A phenylalanine on a strand, flanked by loops rich in charged side chains, is the landmark of this site on the cysteine-rich CPCC domain-containing protein from Methylorubrum. The binder is a 120-residue nanobody with three antigen-binding loops, CDR1 to CDR3. All structures and binding effects described here are predicted by computation, and none is measured.

Target sequence: MDTDSSRADHSCPCCRCLTLDERGRFEIGPVCFWEDDGQDDRDADIVRGGPNRGLSLTEARRNYATCGAADPIDLPHVRPPTASER

Starting nanobody: QVQLVESGGGLVQAGGSLRLSCAASGSISGIFSWGWYRQAPGKQREVVATSRFDLFTYYADSVKGRFTISRDNDKNTVDLQMNNLKPEDTADYYCRAINDDPPGEIKQYWGQGTQVTVSS

Structure prediction before any mutation:
């Protein structure tokens, strides 16, 4: 029985780790630092010019796979996912 | 427990100005991102302005050049100066803070909102 009320239940669309409490609520996950503006596969190629600056979700995913953060400028602030976040 | 309290909303004529303020109550550290969001009746909440790490400032296109976000890390406050207000700026405005303390434990806090009404 899982009673952890602080547990994140939603995957970040960038790193796919379970780091979000809800989708589309502008949360920033600790693993990749993508700010969840609600983008997903349908609009992943769109650069919205918002809090994720000049990044599309597609580019952020590529950055995460390559260097470990959605935007390399955030590398000093990210951390690896925990086992429960994978 | 951390609470965010917004103030400064009200009724203003088009072309006017307002300054919104938001203060975090309680003992909180590690706030790295502040933001202002708004929600008009019947619409989804949208980002207005954010400030991350004192280095990265974002403004929605609809408010660029008119609104200015500023923060005071020592006081745990964030302000939004709104100039040349338009009727389409009418909304409830919400403050948001995100902290990272202890490191790796990111939490998001929302205020209860302050109403801004811009009459023509």
């Amino acid at each position: 029985m899982d009673t952890d009320s602080s547990r994140a239940d939603h995957s970040c669309p960038c790193c796919r780790c379970l780091t979000l409490d809800e989708r589309g609520r502008f949360e920033i996950g600790p693993v990749c630092f993508w700010e969840d503006d609600g983008q997903d596969d349908r609009d992943a190629d769109i650069v919205r010019g918002g809090p994720n600056r000049g990044l599309s979700l597609t580019e952020a995913r590529r950055n995460y796979a390559t260097c470990g953060a959605a935007d390399p400028i955030d590398l000093p602030h990210v951390r690896p996912p925990t086992a429960s976040e994978r | 427990q951390v609470q965010l309290v917004e103030s400064g909303g009200g009724l203003v004529q088009a072309g006017g100005s307002l300054r919104l303020s938001c203060a975090a109550s309680g003992s909180i550290s590690g706030i790295f991102s502040w933001g202002w969001y708004r929600q008009a009746p019947g619409k989804q909440r949208e980002v207005v302005a954010t400030s991350r790490f004192d280095l990265f400032t974002y403004y929605a296109d609809s408010v660029k050049g008119r609104f200015t976000i500023s923060r005071d890390n020592d006081k745990n406050t964030v302000d939004l100066q709104m100039n040349n207000l338009k009727p389409e700026d009418t909304a409830d405005y919400y403050c948001r803070a995100i902290n990272d303390d202890p490191p790796g434990e990111i939490k998001q806090y929302w205020g209860q909102g302050t109403q801004v009404t811009v009459s023509s």

Numbering runs sequentially along each chain and follows no antibody scheme. Every mutation is in the binder, and each trial is built on and compared with the best design so far, called the reference.

## Trial 1: positions 52 and 58

Arg52 to Ser and Tyr58 to Asn alter CDR2. Arg52 forms salt bridges with target Glu35 and Asp74, while Tyr58 lies against target Gly49, Gly50 and Pro51. The variant is predicted to bind far more weakly than the reference. No reliable binding arrangement emerges, possibly because serine cannot replace the salt bridges, although this trial does not separate the two mutations.

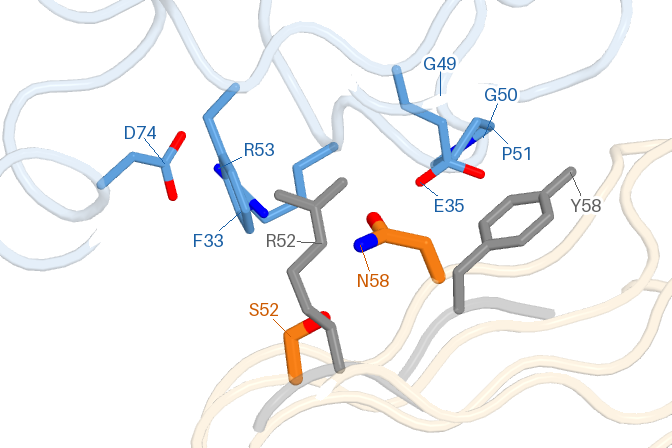
Arg52 to Ser and Tyr58 to Asn, with old side chains in gray, new ones in orange, and target residues including Glu35, Pro51 and Asp74 in blue. Throughout, dashed lines are the polar contacts of just the one model drawn; the discussion ignores those that don't recur across predictions.

## Trial 2: positions 50, 96 and 106

The mutations are Thr50 to Ser, Arg96 to Val and Ile106 to Thr. Thr50 grazes target Pro51, Arg96 bonds to target Glu35 and the Phe26 backbone, and Ile106 covers target Pro30 and Phe33. The combination greatly hurts predicted binding. The nanobody's placement becomes uncertain, plausibly because it gives up a salt bridge and hydrophobic surface together.

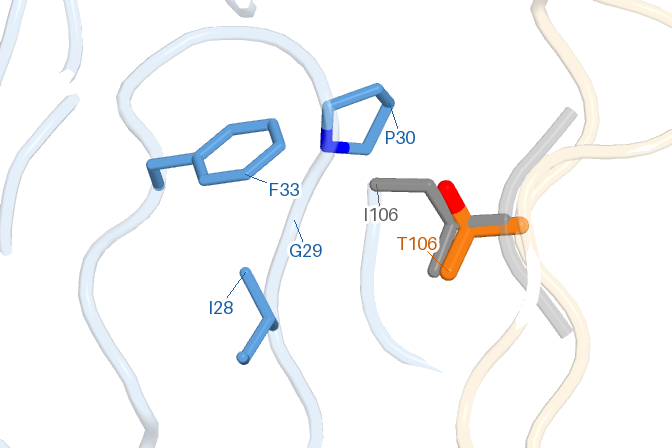
Ile106 to Thr, laid onto the reference pose, beside target Ile28, Pro30 and Phe33.

## Trial 3: positions 99, 100 and 105

Asn99 to Leu, Asp100 to Leu and Glu105 to Asp replace CDR3 residues that lack stable target contacts. Given these mutations, the nanobody is expected to bind better, and all three are carried forward.

The pose shifts, and Leu100 rests on target Phe33 and His77. Binder Phe32 trades target Ile28 for His77, binder Leu55 meets target Arg53, and binder Arg52 loses its bridge to target Glu35. Leucine suits the flat faces of aromatic rings and is the likeliest contributor at position 100, since the other two positions stay out of contact, but its effect is not isolated.

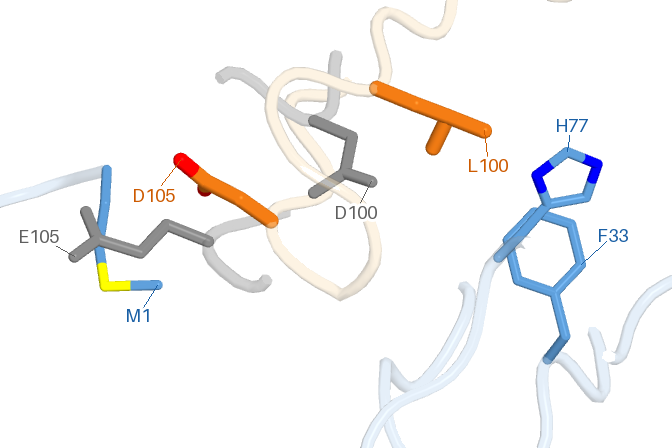
Asp100 to Leu and Glu105 to Asp, with target Phe33 and His77.

## Trial 4: position 58

Tyr58 to Asn now comes alone. The tyrosine lies against target Gly49 and Gly50 and hydrogen-bonds to their backbone. Following the mutation, the modelled complex is more stable, and the variant becomes the reference.

Asn58 keeps the bond to target Gly50 and contacts target Arg53, while the binder's Gly104 backbone regains a bond to target Arg79. A compact polar side chain apparently suits this loop. The result also points to Arg52 to Ser as the damaging mutation in trial 1.

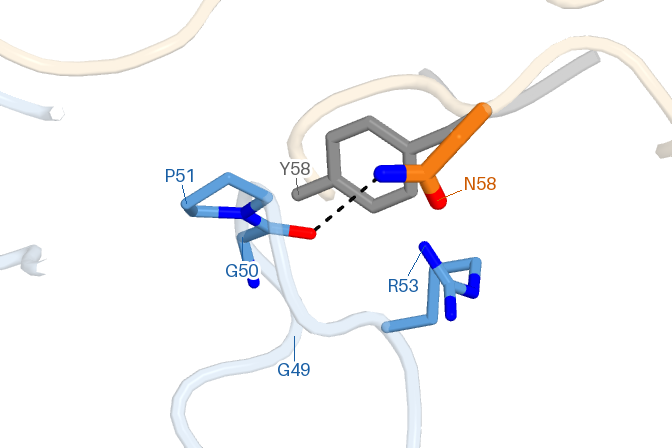
Tyr58 to Asn beside target Gly49, Gly50, Pro51 and Arg53.

## Trial 5: positions 52 and 59

Arg52 to Asn accompanies Tyr59 to Phe. Arg52 pairs with target Asp74 close to the like-charged target Arg53, and Tyr59 only brushes target Gly49. The variant performs far worse than the reference in prediction. It finds no convincing pose, which suggests that the salt bridge outweighs any repulsion between the arginines.

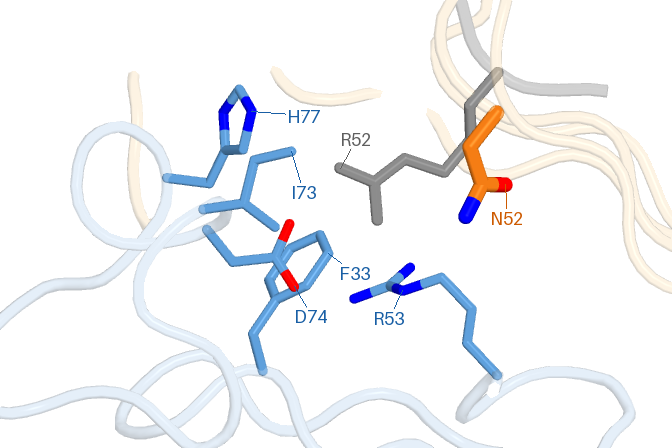
Arg52 to Asn among target Phe33, Arg53, Asp74 and His77.

## Trial 6: position 100

Leu100 to His changes the residue covering target Phe33 and His77. The predicted association is weaker than in the reference. His100 holds no lasting contact, probably because its polar ring is less suited than leucine to burial against these side chains.

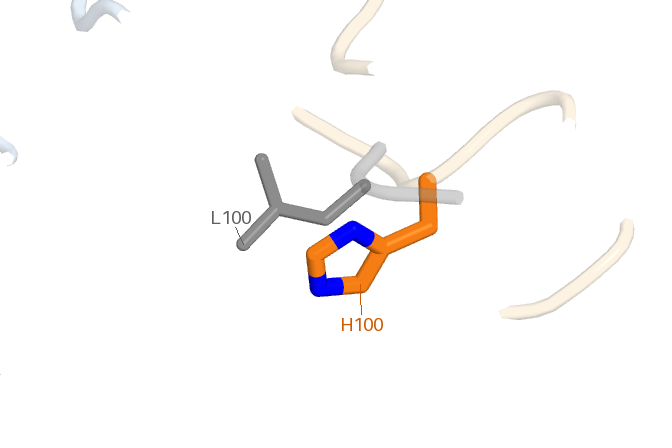
Leu100 to His, with the old binder laid onto the new pose and no target residue near enough to draw.

## Trial 7: position 103

Pro103 to Asp replaces a CDR3 residue that skims target Pro76 and His77. The variant is predicted to bind more weakly than the reference. Asp103 scarcely reaches target Arg79, although binder Asp105 gains a salt bridge to it. Proline's restraint on the loop may be worth more than that added attraction.

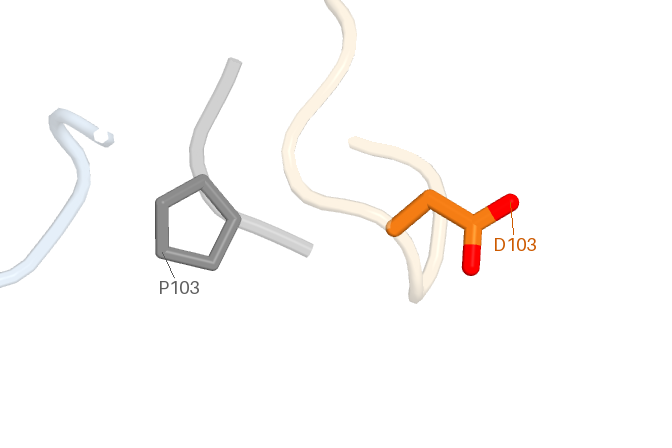
Pro103 to Asp, with the old binder laid onto the new pose and no target residue within drawing range.

## Trial 8: positions 59 and 104

Tyr59 to Leu is paired with Gly104 to Asp. Tyr59 lightly touches target Gly49, and the Gly104 backbone hydrogen-bonds to target Arg79 and the His77 backbone. The pair sharply reduces computed binding. Leu59 has no steady partner, and Asp104 keeps only the Arg79 bond. A side chain at position 104 may disturb the close approach of CDR3.

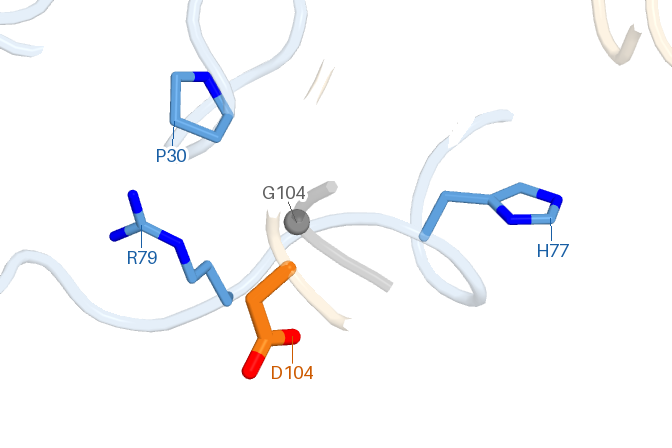
Gly104 to Asp near target Pro30, His77 and Arg79.

## Trial 9: positions 58, 98 and 104

Asn58 to Ser and Ile98 to Leu join Gly104 to Asp. On the target, Asn58 engages Gly50 and Arg53, Ile98 touches Ile28, and Gly104 bonds to His77 and Arg79. With these mutations, the nanobody is expected to bind worse. Ser58 and Leu98 preserve their predecessors' contacts, while Asp104 again loses the His77 bond and is the main suspect. The contacts do not clearly explain why the penalty is milder than in trial 8.

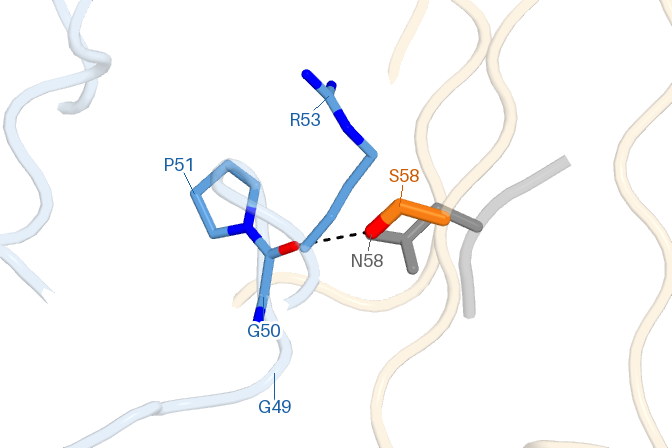
Asn58 to Ser beside target Gly50, Pro51 and Arg53.

## Trial 10: position 55

Leu55 to Gly removes a CDR2 side chain that leans on target Arg53 and Ile73. The modelled complex is about equally stable, and the reference is retained. Gly55 makes no persistent contact, but binder Phe56 picks up target Ile73, which may compensate.

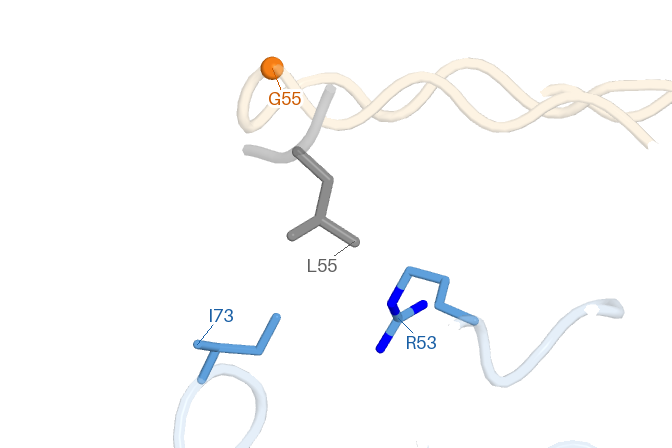
Leu55 to Gly, with target Arg53 and Ile73.

## Trial 11: positions 32, 96 and 104

The mutations are Phe32 to Ser, Arg96 to Leu and Gly104 to Glu. Phe32, in CDR1, sits against target Phe33 and His77, Arg96 pairs with target Glu35, and Gly104 bonds to target His77 and Arg79. In prediction, the variant fares far worse than the reference. It cannot be placed with confidence, and lost aromatic packing, the missing salt bridge and a disturbed loop could each contribute.

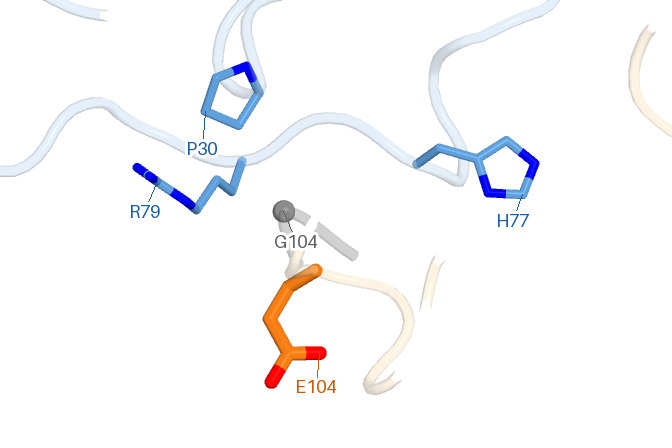
Gly104 to Glu near target Pro30, His77 and Arg79.

## Trial 12: position 104

Gly104 to Ala adds just a methyl group where the binder backbone bonds to target His77 and Arg79. The computed interaction is much weaker than in the reference. Ala104 touches Arg79 but makes neither hydrogen bond. The position therefore seems to need glycine's small size or its unusual backbone freedom.

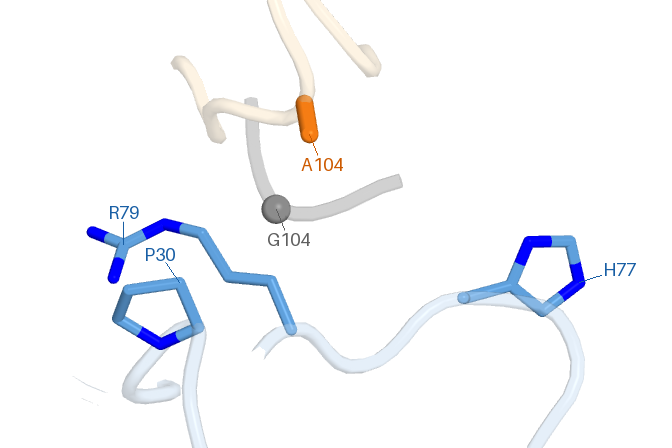
Gly104 to Ala, with target Pro30, His77 and Arg79.

## Trial 13: positions 106 and 108

Ile106 to Val and Gln108 to Met alter the end of CDR3. Ile106 covers target Ile28, Pro30 and Phe33, and Gln108 hydrogen-bonds to the target Phe26 backbone. The variant is predicted to bind more tightly and becomes the reference.

Val106 keeps the same partners, and Met108 lies along target Phe26 and Glu27. Binder Asp54 gains a hydrogen bond to target His77, and binder Arg45 no longer sits close to the like-charged target Arg25. Flexible nonpolar packing may serve position 108 better than a hydrogen bond, though neither mutation is tested alone.

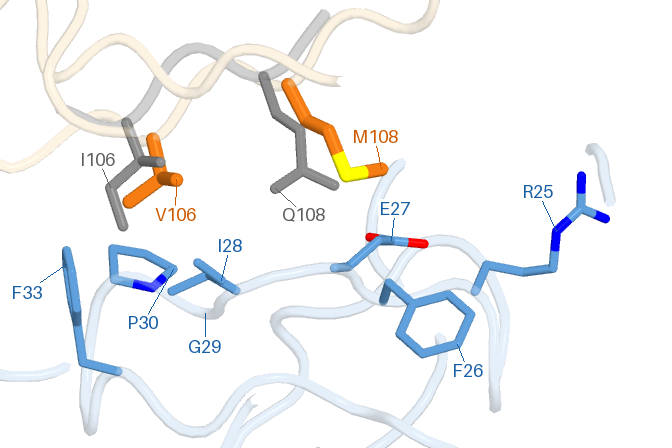
Ile106 to Val and Gln108 to Met against target Phe26, Glu27, Ile28, Pro30 and Phe33.

## Trial 14: position 104

Gly104 to Pro replaces a residue whose backbone, in the current reference, bonds to target Arg79. Following the mutation, the modelled complex is far less stable. Pro104 rests against Arg79 without the hydrogen bond. Its ring adds bulk and restricts the backbone, so the result fits either explanation offered for alanine.

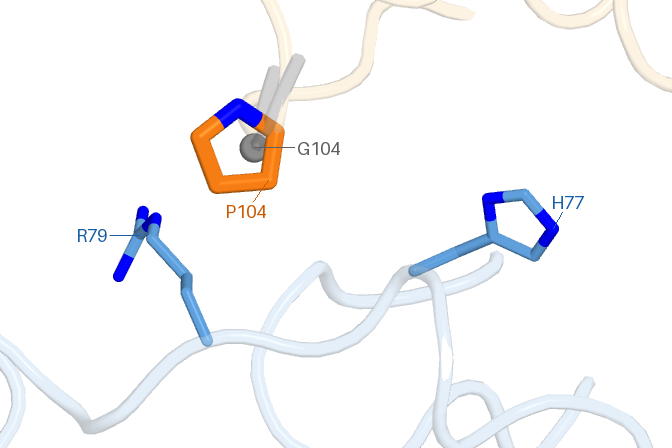
Gly104 to Pro beside target His77 and Arg79.

## Trial 15: positions 100 and 108

Leu100 to Asn comes with Met108 to Trp. The leucine contacts target Phe33 and His77, and the methionine target Phe26 and Glu27. The variant's predicted performance falls far below that of the reference. In a shifted pose, Asn100 retains only Phe33, and Trp108 lies on target Glu27 and Ile28. Polarity at one position, bulk at the other, or both may unseat the loop.

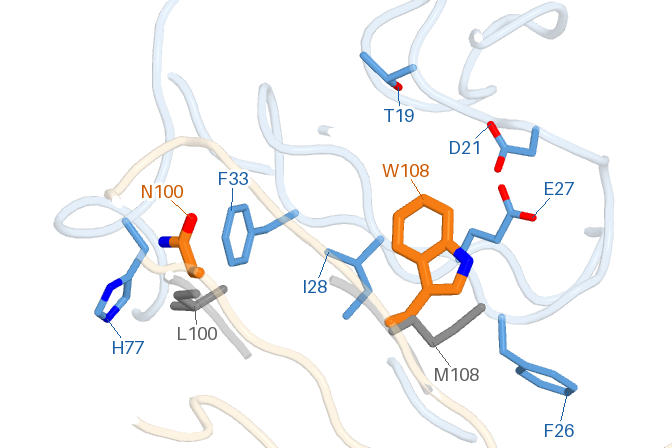
Leu100 to Asn and Met108 to Trp, with target Phe26, Glu27, Ile28, Phe33 and His77.

## Trial 16: positions 32, 58 and 108

The mutations are Phe32 to Val, Asn58 to Phe and Met108 to Phe. The old residues respectively contact target Phe33 and His77, Gly50 and Arg53, and Phe26 and Glu27. The predicted association is much weaker than in the reference. The nanobody moves, Val32 falls out of contact, Phe58 meets target Gly49 and Gly50 without a hydrogen bond, and Phe108 keeps only target Glu27. These losses probably add up.

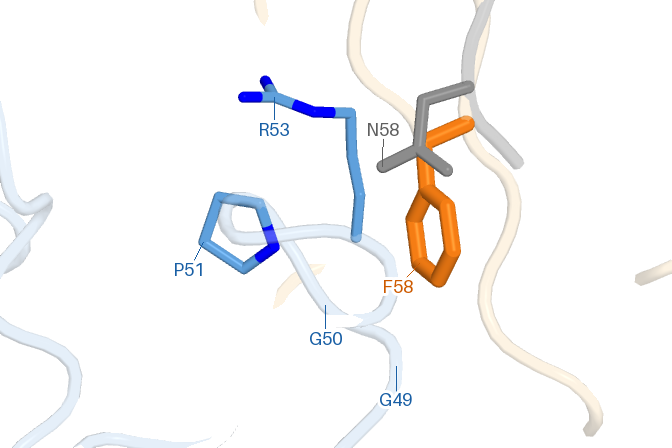
Asn58 to Phe beside target Gly49, Gly50 and Arg53.

## Trial 17: position 100

Leu100 to Phe puts an aromatic ring where leucine meets target Phe33 and His77. The mutation severely impairs computed binding. Phe100 reaches the same partners, and binder Phe53 now touches both, but binder Phe32 and Asp54 lose target His77. The larger, rigid side chain appears to rearrange its neighbors, so hydrophobicity alone seems insufficient here.

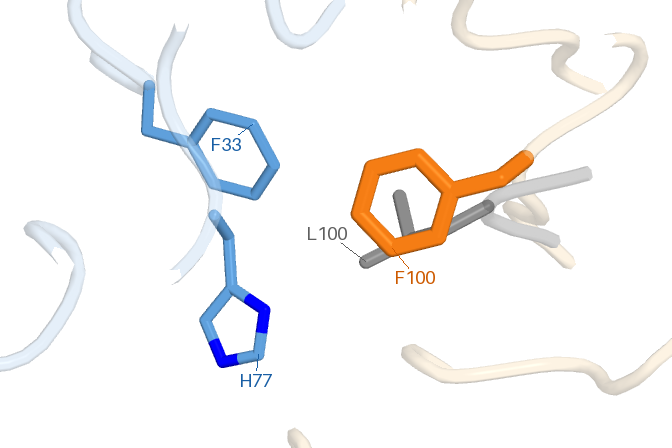
Leu100 to Phe against target Phe33 and His77.

## Trial 18: position 32

Phe32 to Tyr adds a hydroxyl to the ring lying against target Phe33 and His77. With it, the nanobody is expected to bind worse. Tyr32 keeps both contacts and hydrogen-bonds to target Asp74, but binder Asp54 loses target His77, and binder Leu55 leaves target Arg53 and Ile73. The new bond may not repay those losses and the cost of stripping water from the hydroxyl.

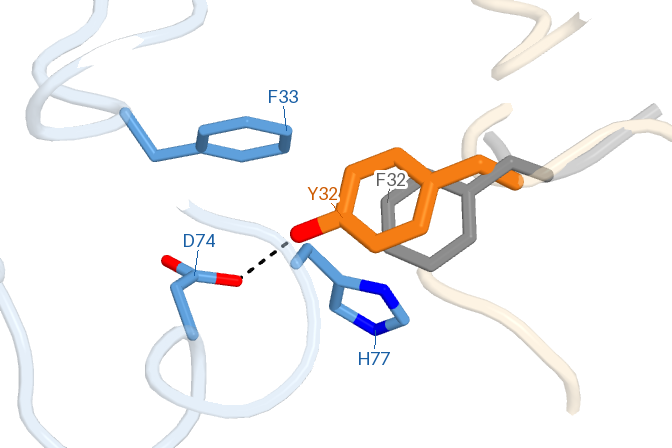
Phe32 to Tyr, with target Phe33, Asp74 and His77.

## Trial 19: positions 54, 96 and 106

The mutations are Asp54 to Tyr, Arg96 to Lys and Val106 to Pro. Asp54 bonds to target His77 near the like-charged Asp74, Arg96 holds target Glu35 and the Phe26 backbone, and Val106 covers target Ile28, Pro30 and Phe33. The resulting complex is predicted to be far less stable. Lys96 preserves both interactions, whereas Tyr54 disengages and Pro106 loses Ile28. Those losses may explain the result, but a cost from lysine cannot be excluded.

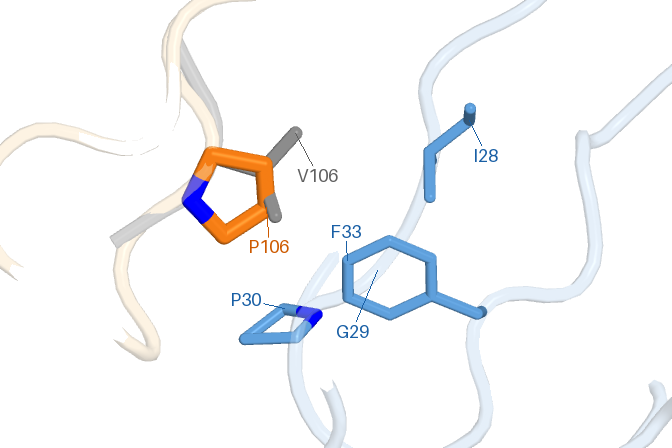
Val106 to Pro beside target Ile28, Pro30 and Phe33.

## The final design

The best design is the variant from trial 13, which is predicted to bind far better than the starting nanobody, through a confidently modelled interface. It carries Tyr58 to Asn, Asn99 to Leu, Asp100 to Leu, Glu105 to Asp, Ile106 to Val and Gln108 to Met.

Final sequence: QVQLVESGGGLVQAGGSLRLSCAASGSISGIFSWGWYRQAPGKQREVVATSRFDLFTNYADSVKGRFTISRDNDKNTVDLQMNNLKPEDTADYYCRAILLDPPGDVKMYWGQGTQVTVSS

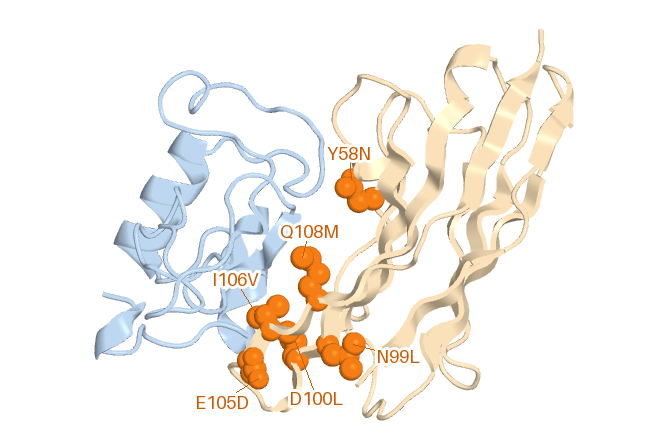
The whole final complex, with the target in pale blue, the binder in pale orange and the side chains that differ from the start as orange spheres.

## What the target wants from a binder

The predictions favor well-fitted nonpolar side chains around target Phe33. Binder Phe32 and Leu100 share it and target His77, while binder Ile98, Val106 and Met108 cover the target stretch from Phe26 to Pro30. The nanobody framework contributes too, with Tyr37, Arg45 and Trp110 against target Phe26.

Among polar contacts, they favor binder Arg52 opposite target Asp74, binder Arg96 opposite target Glu35, and a small hydrogen-bonding residue at position 58 for the target Gly50 backbone. The evidence for both arginines comes only from combined mutations. CDR3 does best with Pro103 and Gly104, whereas the Leu55 side chain appears dispensable.

The predictions argue against every replacement tried for Gly104, polar or aromatic residues at position 100, and an added hydroxyl at position 32. Less certainly, they disfavor small residues at position 32 and aromatic ones at 108. An extra hydrogen bond or salt bridge does not ensure better predicted binding when the surrounding contacts change with it.